Designing a nanobody against a PilZ domain-containing protein

How can a binder cover a surface that mixes acidic side chains with nonpolar ones? Carboxylates are costly to take out of water unless they find new polar partners, whereas hydrocarbon surfaces favor close, dry contact. A site on a PilZ domain-containing protein from Nitrospirota presents both kinds, spread over strands, loops and a helix. The binder is a nanobody, with three recognition loops called CDR1, CDR2 and CDR3.

Target sequence: MHFTIRPFRRIPLCCPVAYQVEQFEGFGMVWNVTPMGWRFSGDLPLRVGEVCSLTVTLPTHQEIYVAAAIVRWVRAEEYGVETLVIDAESREDLDQFLSEWTAEAPGADG

Starting nanobody: QVQLQESGGGLVQAGGSLRLSCAVSGSFFLGPDFDWYRQAPGKQRELVASLKGISRTTYADSVKGRFTITRDNAKNTVYLQMNSLKPEDTAVYYCHASRYTAGGGLELYEYWGQGTQVTVSS

Structure prediction before any mutation:
């Protein structure tokens, strides 16, 4: 008698993001998030292995600042990035958001 | 070679204002993190103001409401507007920039200016 609780769930989003690599700035939309990563699309091309910064405006209107995220995959104009450096306030706000959003989401009863 | 050059320091009476500038020379933008530090004689260097990303600013308690950090990307320059200056604000002010590397893994690059003196007389 075992069941598995999946520890990380991709939370669907549609949130503005600004991001920077080197001297360039791009803008786009975040499509999902986990505690450790982001999927987004945007107008500044990225390559696997690049390090960028992100500023994401959550639906709660909180600003999340990720000082360093590394590009793990690219699909067309979509990017998967892993959070490497995030300040304590942004970490706390993101974790609270994910906890509250997951508790209110209708999906797990199926 | 990337260099940071502060300007705008000087002697001012208490209650006055100064605007410090930090011009970035070189071929590229210095990433999203920019700070001002200060160091008075015999004291440790302290963080005064930070600008991270687009709009996330923080300030030391001693300067909140009096100092404002801004950036002008077109001029590749960061400013510190200092109002209601007090003798306690007397220090050498340093601009500092940092960024993480692109395309090679995670390395933090930091850049410091040489400092500009601010002296507030009572």
């Amino acid at each position: 008698m075992h069941f598995t609780i999946r520890p990380f769930r991709r939370i669907p989003l549609c949130c503005p993001v600004a991001y920077q690599v080197e001297q360039f700035e791009g803008f786009g939309m975040v499509w999902n998030v986990t505690p450790m990563g982001w999927r987004f699309s945007g107008d500044l091309p990225l390559r696997v292995g690049e390090v960028c910064s992100l500023t994401v405006t959550l639906p709660t209107h909180q600003e999340i600042y990720v000082a360093a995220a590394i590009v793990r995959w690219v699909r067309a104009e979509e990017y998967g990035v892993e959070t490497l450096v995030i300040d304590a306030e942004s970490r706390e706000d993101l974790d609270q958001f994910l906890s509250e959003w997951t508790a209110e989401a209708p999906g797990a009863d199926g | 070679q990337v260099q940071l050059q502060e300007s705008g320091g000087g002697l001012v009476q208490a209650g006055g204002s100064l605007r410090l500038s930090c011009a970035v020379s070189g071929s590229f933008f210095l990433g999203p993190d920019f700070d001002w530090y200060r160091q008075a004689p015999g004291k440790q260097r302290e963080l005064v103001a930070s600008l991270k990303g687009i709009s996330r600013t923080t300030y030391a308690d001693s300067v909140k409401g009096r100092f404002t950090i801004t950036r002008d990307n077109a001029k590749n320059t960061v400013y510190l507007q200092m109002n209601s200056l007090k003798p306690e604000d007397t220090a050498v002010y340093y601009c500092h920039a940092s960024r993480y590397t692109a395309g090679g893994g995670l390395e933090l690059y930091e850049y410091w200016g040489q400092g500009t003196q601010v002296t507030v007389s009572s």

All the complexes here are computer models, so both structures and binding outcomes are predictions rather than measurements. Residues are numbered sequentially along each chain, not by an antibody convention. Every swap is in the binder, and each variant is made from and compared with the working design, the best so far.

1. What does Ser27His do in CDR1? It is predicted to be tolerated, with no real change. Ser27 only grazes the target's Gln23, and histidine finds no lasting partner, so there seems little to lose. Elsewhere, the binder's Arg56 gains a salt bridge to the target's Asp87, but the working design stays as it is.

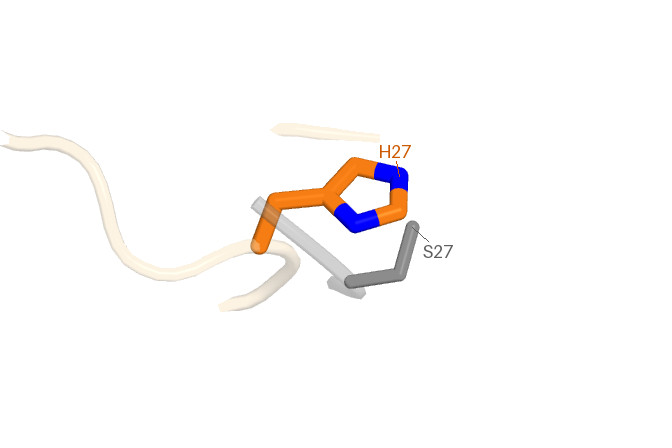
Ser27His, with no target residue near enough to draw; close-ups show the old side chain in gray, the new one in orange and target residues in blue. In every panel, a dashed line is a polar contact in that particular model; a bond that most other predictions lack is treated as absent in the text.

2. How does Leu106Asn in CDR3 fare? The modelled interface deteriorates. Leu106 rests against the target's Val51 and Leu84, whereas the asparagine variant cannot be placed reliably on the target. An amide is probably a poor cover for these hydrocarbon side chains, which offer it no hydrogen bonds. Leucine stays.

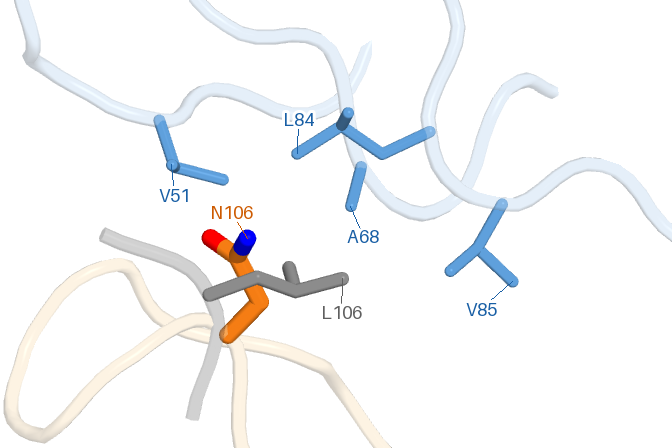
Leu106Asn with the target's Val51, Ala68, Leu84 and Val85.

3. What follows from Gly31Tyr in CDR1 together with Gly105Thr in CDR3? The modelled interface holds level. Gly31 hardly reaches the target's Gln20, while Tyr31 hydrogen-bonds to it through the binder's backbone and lies against both Gln20 and Glu25. Position 105 has no stable contact either way. Added contacts do not guarantee a predicted gain, and neither swap is kept.

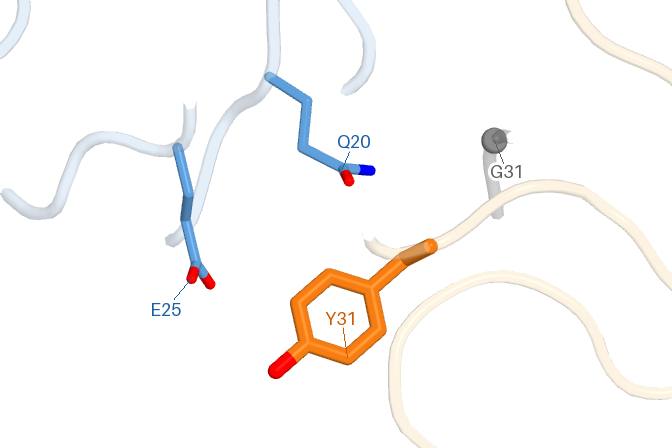
Gly31Tyr with the target's Gln20 and Glu25, the old binder overlaid on the new pose.

4. What about Ser55Thr in CDR2 with Gly103Ala in CDR3? The pair is predicted to be tolerated, without benefit. The binder's Ser55 hydrogen-bonds to the target's Glu63, which threonine merely brushes, and position 103 stays out of steady contact. The serine's bond may be dispensable, or offset by new packing of the binder's Pro32 on the target's Ser53. The working design is unchanged.

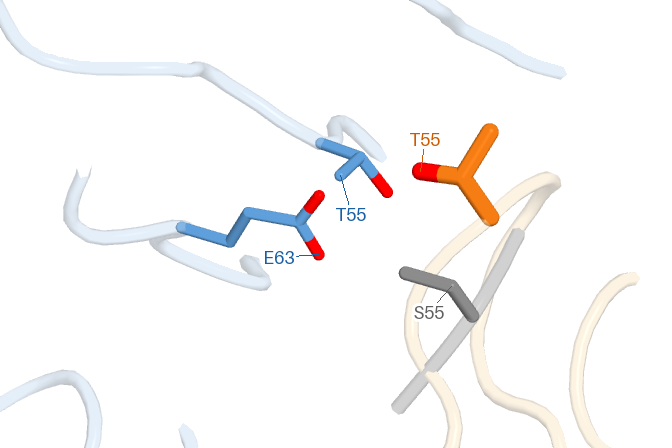
Ser55Thr with the target's Thr55 and Glu63.

5. How does the binder respond to Arg56Pro in CDR2 and Gly105Ser in CDR3? This variant is predicted to be damaging. Arg56 hydrogen-bonds to the target's Glu63 backbone and Ser90 and forms a salt bridge with Glu89, while Gly105 has no regular partner. After the swaps, no dependable pose emerges. Proline, which lacks charge and constrains the backbone, is the likelier cause, though it is not tested alone. Both swaps are dropped.

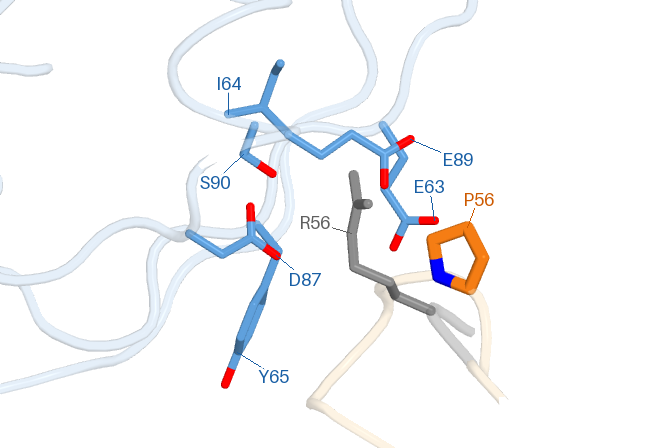
Arg56Pro overlaid on the earlier pose, with target residues including Glu63, Glu89 and Ser90.

6. Where do Phe28Leu in CDR1 and Lys52Phe in CDR2 lead? The modelled interface deteriorates. Phe28 barely meets the target's Gln23 and Lys52 lies against its Tyr65, but the variant's placement is too uncertain to read new contacts. A rigid, neutral ring may suit this acidic neighborhood less than a flexible lysine, although the swap at 28 could also matter. Neither is retained.

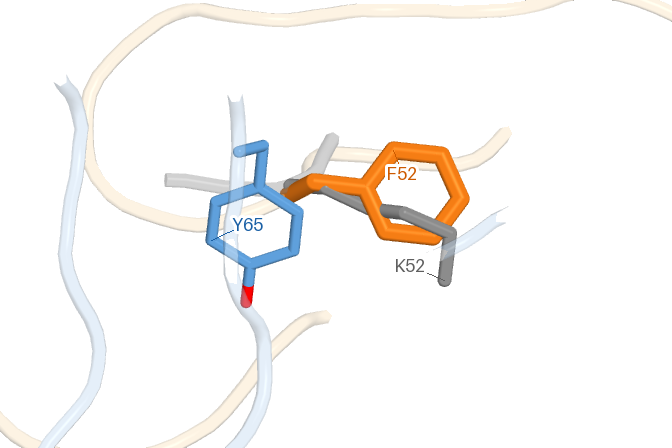
Lys52Phe overlaid on the earlier pose, with the target's Tyr65.

7. What is the effect of Thr58Asn in CDR2 plus Thr101Arg in CDR3? The modelled interface improves. Thr101 only skims the target's Val51, whereas the long, positive arginine forms a salt bridge with its Glu22. Asn58 lightly touches the target's Glu89, where threonine had no steady contact, and the binder's Leu106 extends its packing to the target's Ala68. Charge pairing plausibly helps, but the credit cannot be divided. Both swaps enter the working design.

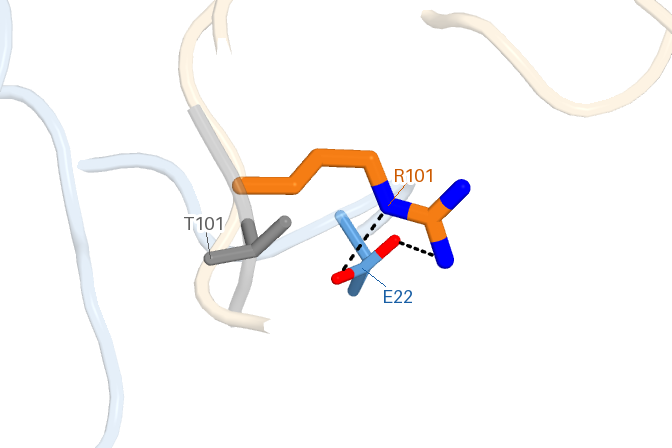
Thr101Arg with the target's Glu22.

8. What happens with Asp33Ile in CDR1? It is predicted to be strongly advantageous. Asp33 both hydrogen-bonds to the target's Tyr65 and packs against it, and isoleucine keeps only the packing. The binder's Gly31 backbone now bonds to Tyr65, and its Asn58 to the target's Glu89. Isoleucine probably covers the aromatic ring without the cost of burying a carboxylate, and it removes a negative charge facing an acidic target. Ile33 is carried forward.

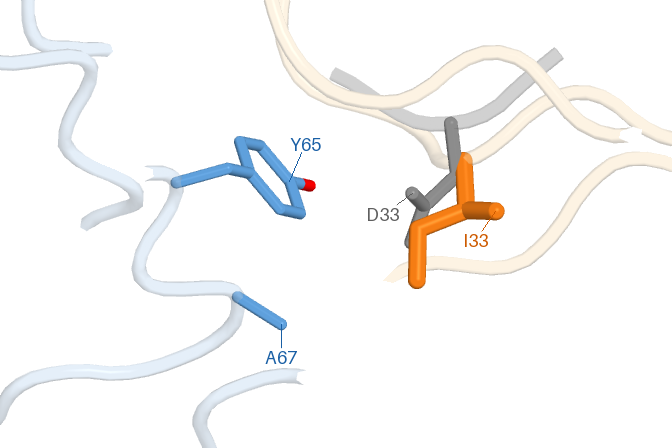
Asp33Ile with the target's Tyr65 and Ala67.

9. How do Arg56Tyr in CDR2 and Tyr100Asn in CDR3 fare together? The modelled interface deteriorates sharply. In the working design, Arg56 engages the target's Glu63, Glu89 and Ser90 and forms a salt bridge with Asp93, while Tyr100 covers the target's Ala67, Ala68 and Val85. The variant has no credible pose. It gives up both a cation among acids and a ring on a nonpolar patch, so either loss could be responsible. It is set aside.

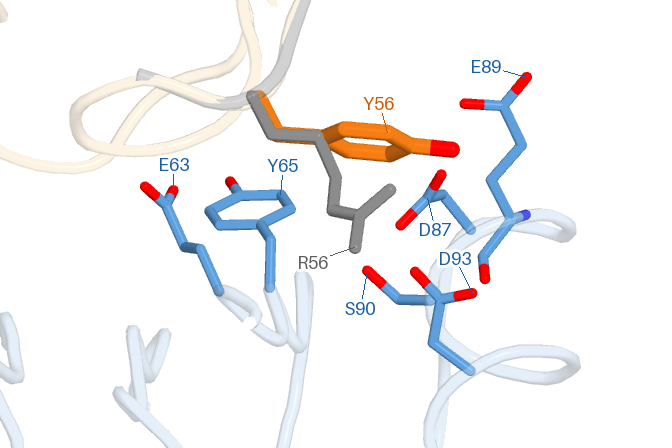
Arg56Tyr overlaid on the earlier pose, with target residues including Glu63, Glu89, Ser90 and Asp93.

10. What does Tyr100Ile do on its own? It is predicted to be severely damaging. The tyrosine's packing on the target's Ala67, Ala68 and Val85 gives way to a complex that cannot be modelled with confidence. Since isoleucine is nonpolar too, hydrophobicity alone seems insufficient: these small target side chains probably need the reach and flat face of a ring. Tyr100 remains.

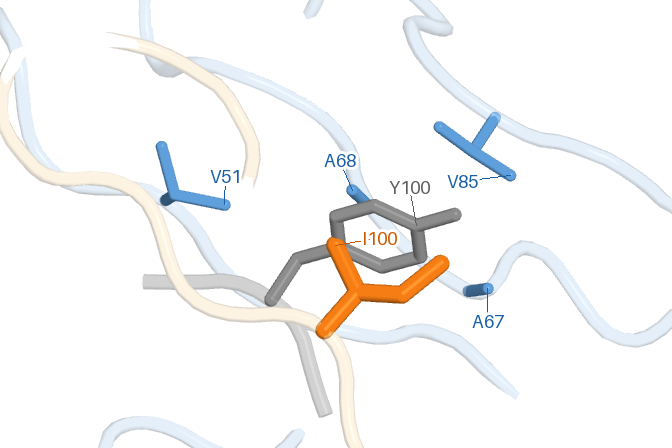
Tyr100Ile with the target's Val51, Ala67, Ala68 and Val85.

11. What comes of Arg56Val in CDR2 with Leu106Glu in CDR3? The modelled interface deteriorates greatly, and no reliable pose is found. Valine cannot reproduce the arginine's salt bridge or side-chain hydrogen bonds, and glutamate would bring a charge to where leucine covers the target's Val51, Ala68 and Leu84. Both mismatches echo earlier variants, though their shares are unknown. The working design stands.

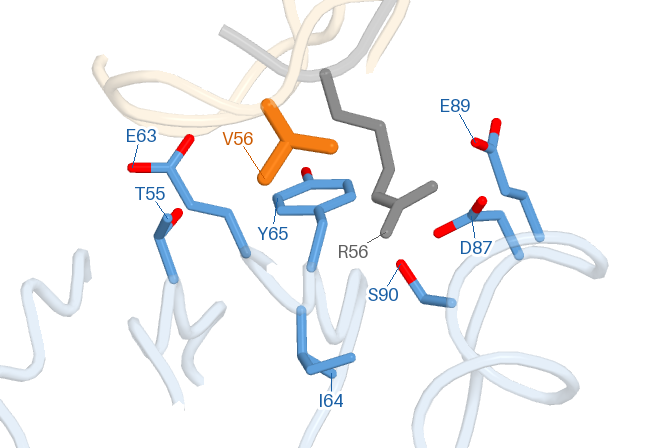
Arg56Val with target residues including Glu63, Asp87, Glu89 and Ser90.

12. What results from Pro32Ala in CDR1 with Arg99His and Tyr109Leu in CDR3? The combination is predicted to be advantageous. Position 32 grazes the target's Tyr65 before and after, and 109 has no steady contact. His99 gives up the arginine's packing and hydrogen bond at the target's Glu22, and the binder's Arg101 loses its salt bridge there. Meanwhile, the binder's Ser27 and Leu30 settle against the target's Gln23 and Gln20, respectively. CDR1 may sit better, but the contacts do not clearly explain the gain. All three swaps are adopted.

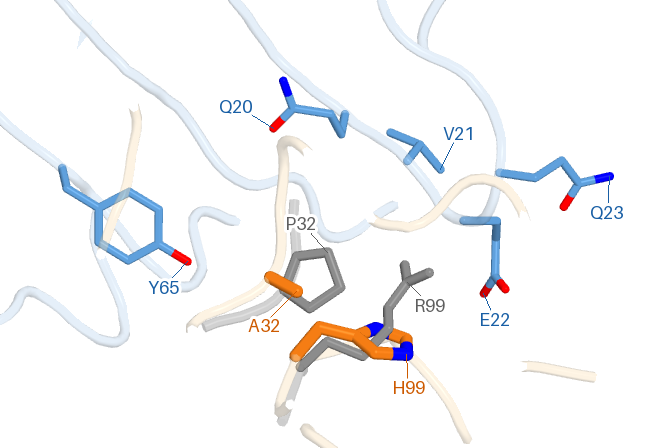
Arg99His and Pro32Ala with target residues including Gln20, Glu22, Gln23 and Tyr65.

13. What if Ile33Glu is combined with the reversions Asn58Thr and Arg101Thr? The modelled interface deteriorates. Glu33 scarcely touches the target's Tyr65, on which isoleucine was seated. Thr58 brushes the target's Glu89, and Thr101 loses the arginine's faint contact with its Glu22. The binder's Leu106 also slips off the target's Ala68. The result fits the idea that an acid suits position 33 poorly, but the reversions may contribute. None is kept.

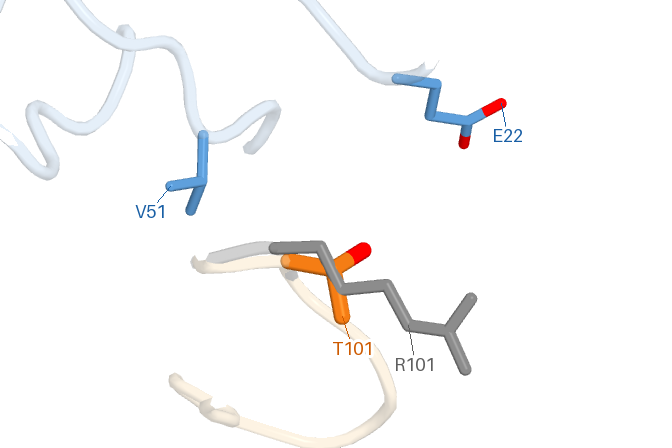
Arg101Thr with the target's Glu22 and Val51.

14. How does Leu30Arg in CDR1 fare alongside Ser98Ala and Arg101Gly in CDR3? The set is predicted to be damaging. Arg30 forms a salt bridge with the target's Glu25 but loses the leucine's packing on Gln20. Position 98 has no steady partner and 101 only marginal ones, before and after. The binder's Ala102 trades packing on the target's Val51 for a backbone hydrogen bond and contact with Glu22, and the binder's Leu106 leaves Val51 and Ala68. Lost nonpolar cover may outweigh the new polar bonds. The variant is discarded.

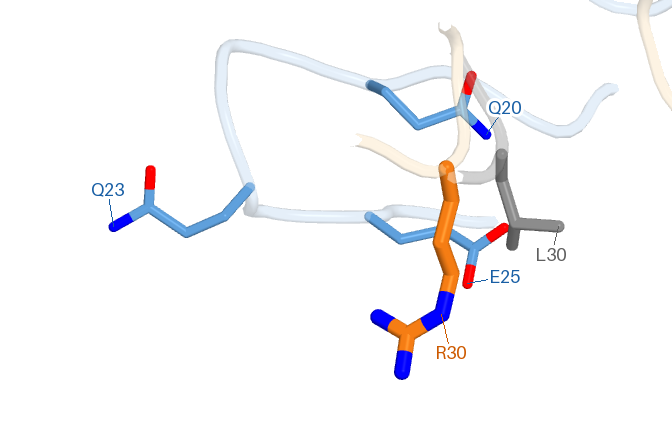
Leu30Arg with the target's Gln20, Gln23 and Glu25.

15. What do Ser27His, Lys52Val and Ala102Ile, one in each loop, do together? The modelled interface deteriorates markedly. His27 and Ile102 keep their predecessors' packing on the target's Gln23 and Val51, respectively. Val52 still meets the target's Tyr65 but loses the salt bridge that Lys52 by now makes with Asp87. Packing on the target's Ser90 and Ala68 also weakens. With His27 tolerated earlier, the missing lysine is a reasonable suspect, though not an isolated one. The working design carries on unaltered.

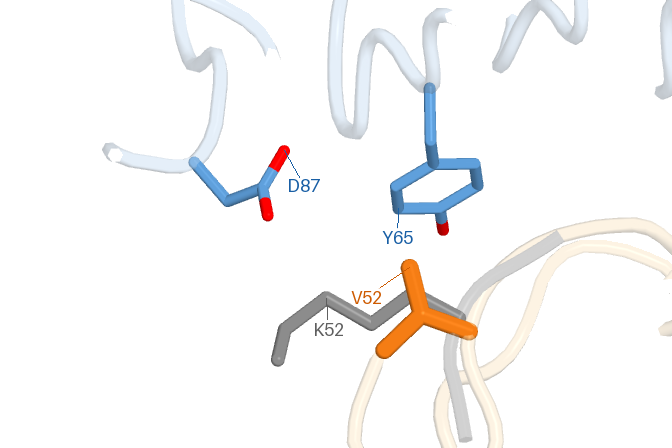
Lys52Val with the target's Tyr65 and Asp87.

16. What is the outcome of Leu30Pro in CDR1 with Arg56Lys in CDR2? The modelled interface improves. Pro30 keeps the leucine's contacts with the target's Gln20 and Glu25 and adds Gln23, which the binder's Ser27 releases. Lys56 retains the hydrogen bond to the target's Glu63 backbone and the salt bridge with Glu89, but not the arginine's bridges to Asp87 and Asp93. A positive charge seems to suffice without arginine's wider network, and proline may steady its loop. Which swap drives the gain is unresolved, and both join the working design.

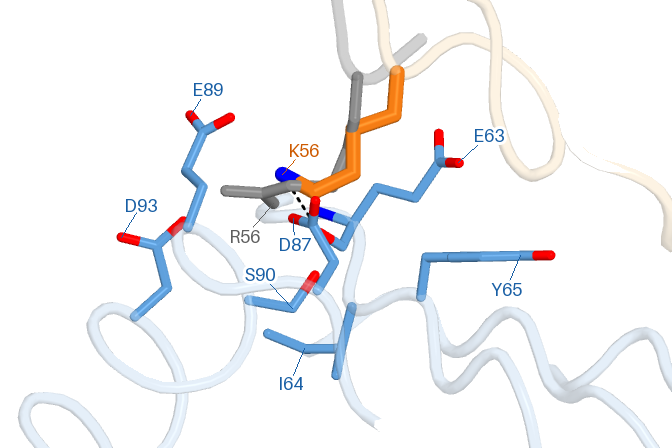
Arg56Lys with target residues including Glu63, Asp87, Glu89 and Asp93.

17. What does Ala102Arg do in CDR3? It is predicted to be tolerated, leaving the interface about as good as before. Arginine preserves the alanine's packing on the target's Val51 and adds a hydrogen bond to the backbone of its Gly49. That bond may only repay the cost of ordering a long side chain. Ala102 stays.

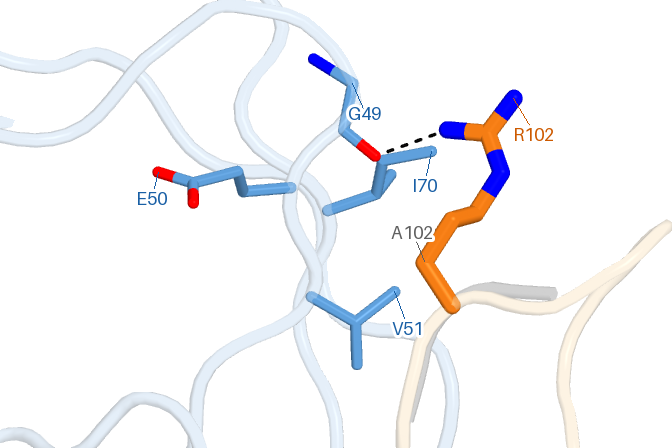
Ala102Arg with the target's Gly49, Glu50, Val51 and Ile70.

The best design overall is variant 16, which carries Leu30Pro, Pro32Ala, Asp33Ile, Arg56Lys, Thr58Asn, Arg99His, Thr101Arg and Tyr109Leu. Its interface is confidently modelled and is predicted to be far better than the starting one.

Final nanobody: QVQLQESGGGLVQAGGSLRLSCAVSGSFFPGAIFDWYRQAPGKQRELVASLKGISKTNYADSVKGRFTITRDNAKNTVYLQMNSLKPEDTAVYYCHASHYRAGGGLELLEYWGQGTQVTVSS

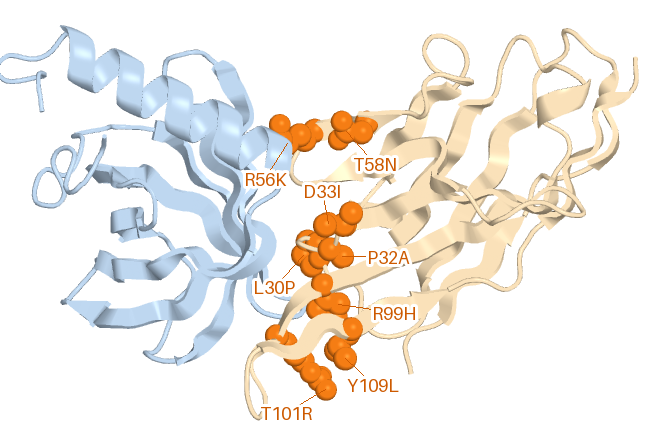
The whole final complex, with the target in pale blue, the binder in pale orange and side chains that differ from the start as orange spheres.

For this target, the predictions favor nonpolar cover over the strands and positive charge beside the acids. The clearest preferences, each shown by a lone swap, are for the binder's Ile33 on the target's Tyr65, the ring of its Tyr100 over Ala67, Ala68 and Val85, and its Leu106 on Val51, Ala68 and Leu84. Combined swaps suggest keeping long, positive side chains at binder positions 52 and 56, facing the target's Asp87 and Glu89. Around these, the binder's Phe29 and Pro30 pack along the target's Gln20 to Glu25 stretch, and its Ile54 and Ser55 hydrogen-bond to the target's Glu63.

The models argue against an acid at binder position 33, a smaller, non-aromatic residue at 100, a polar or charged one at 106, and loss of the positive charge at 52 or 56. Extra hydrogen bonds or salt bridges at the rim bring no dependable predicted gain, especially when nonpolar packing is lost along the way.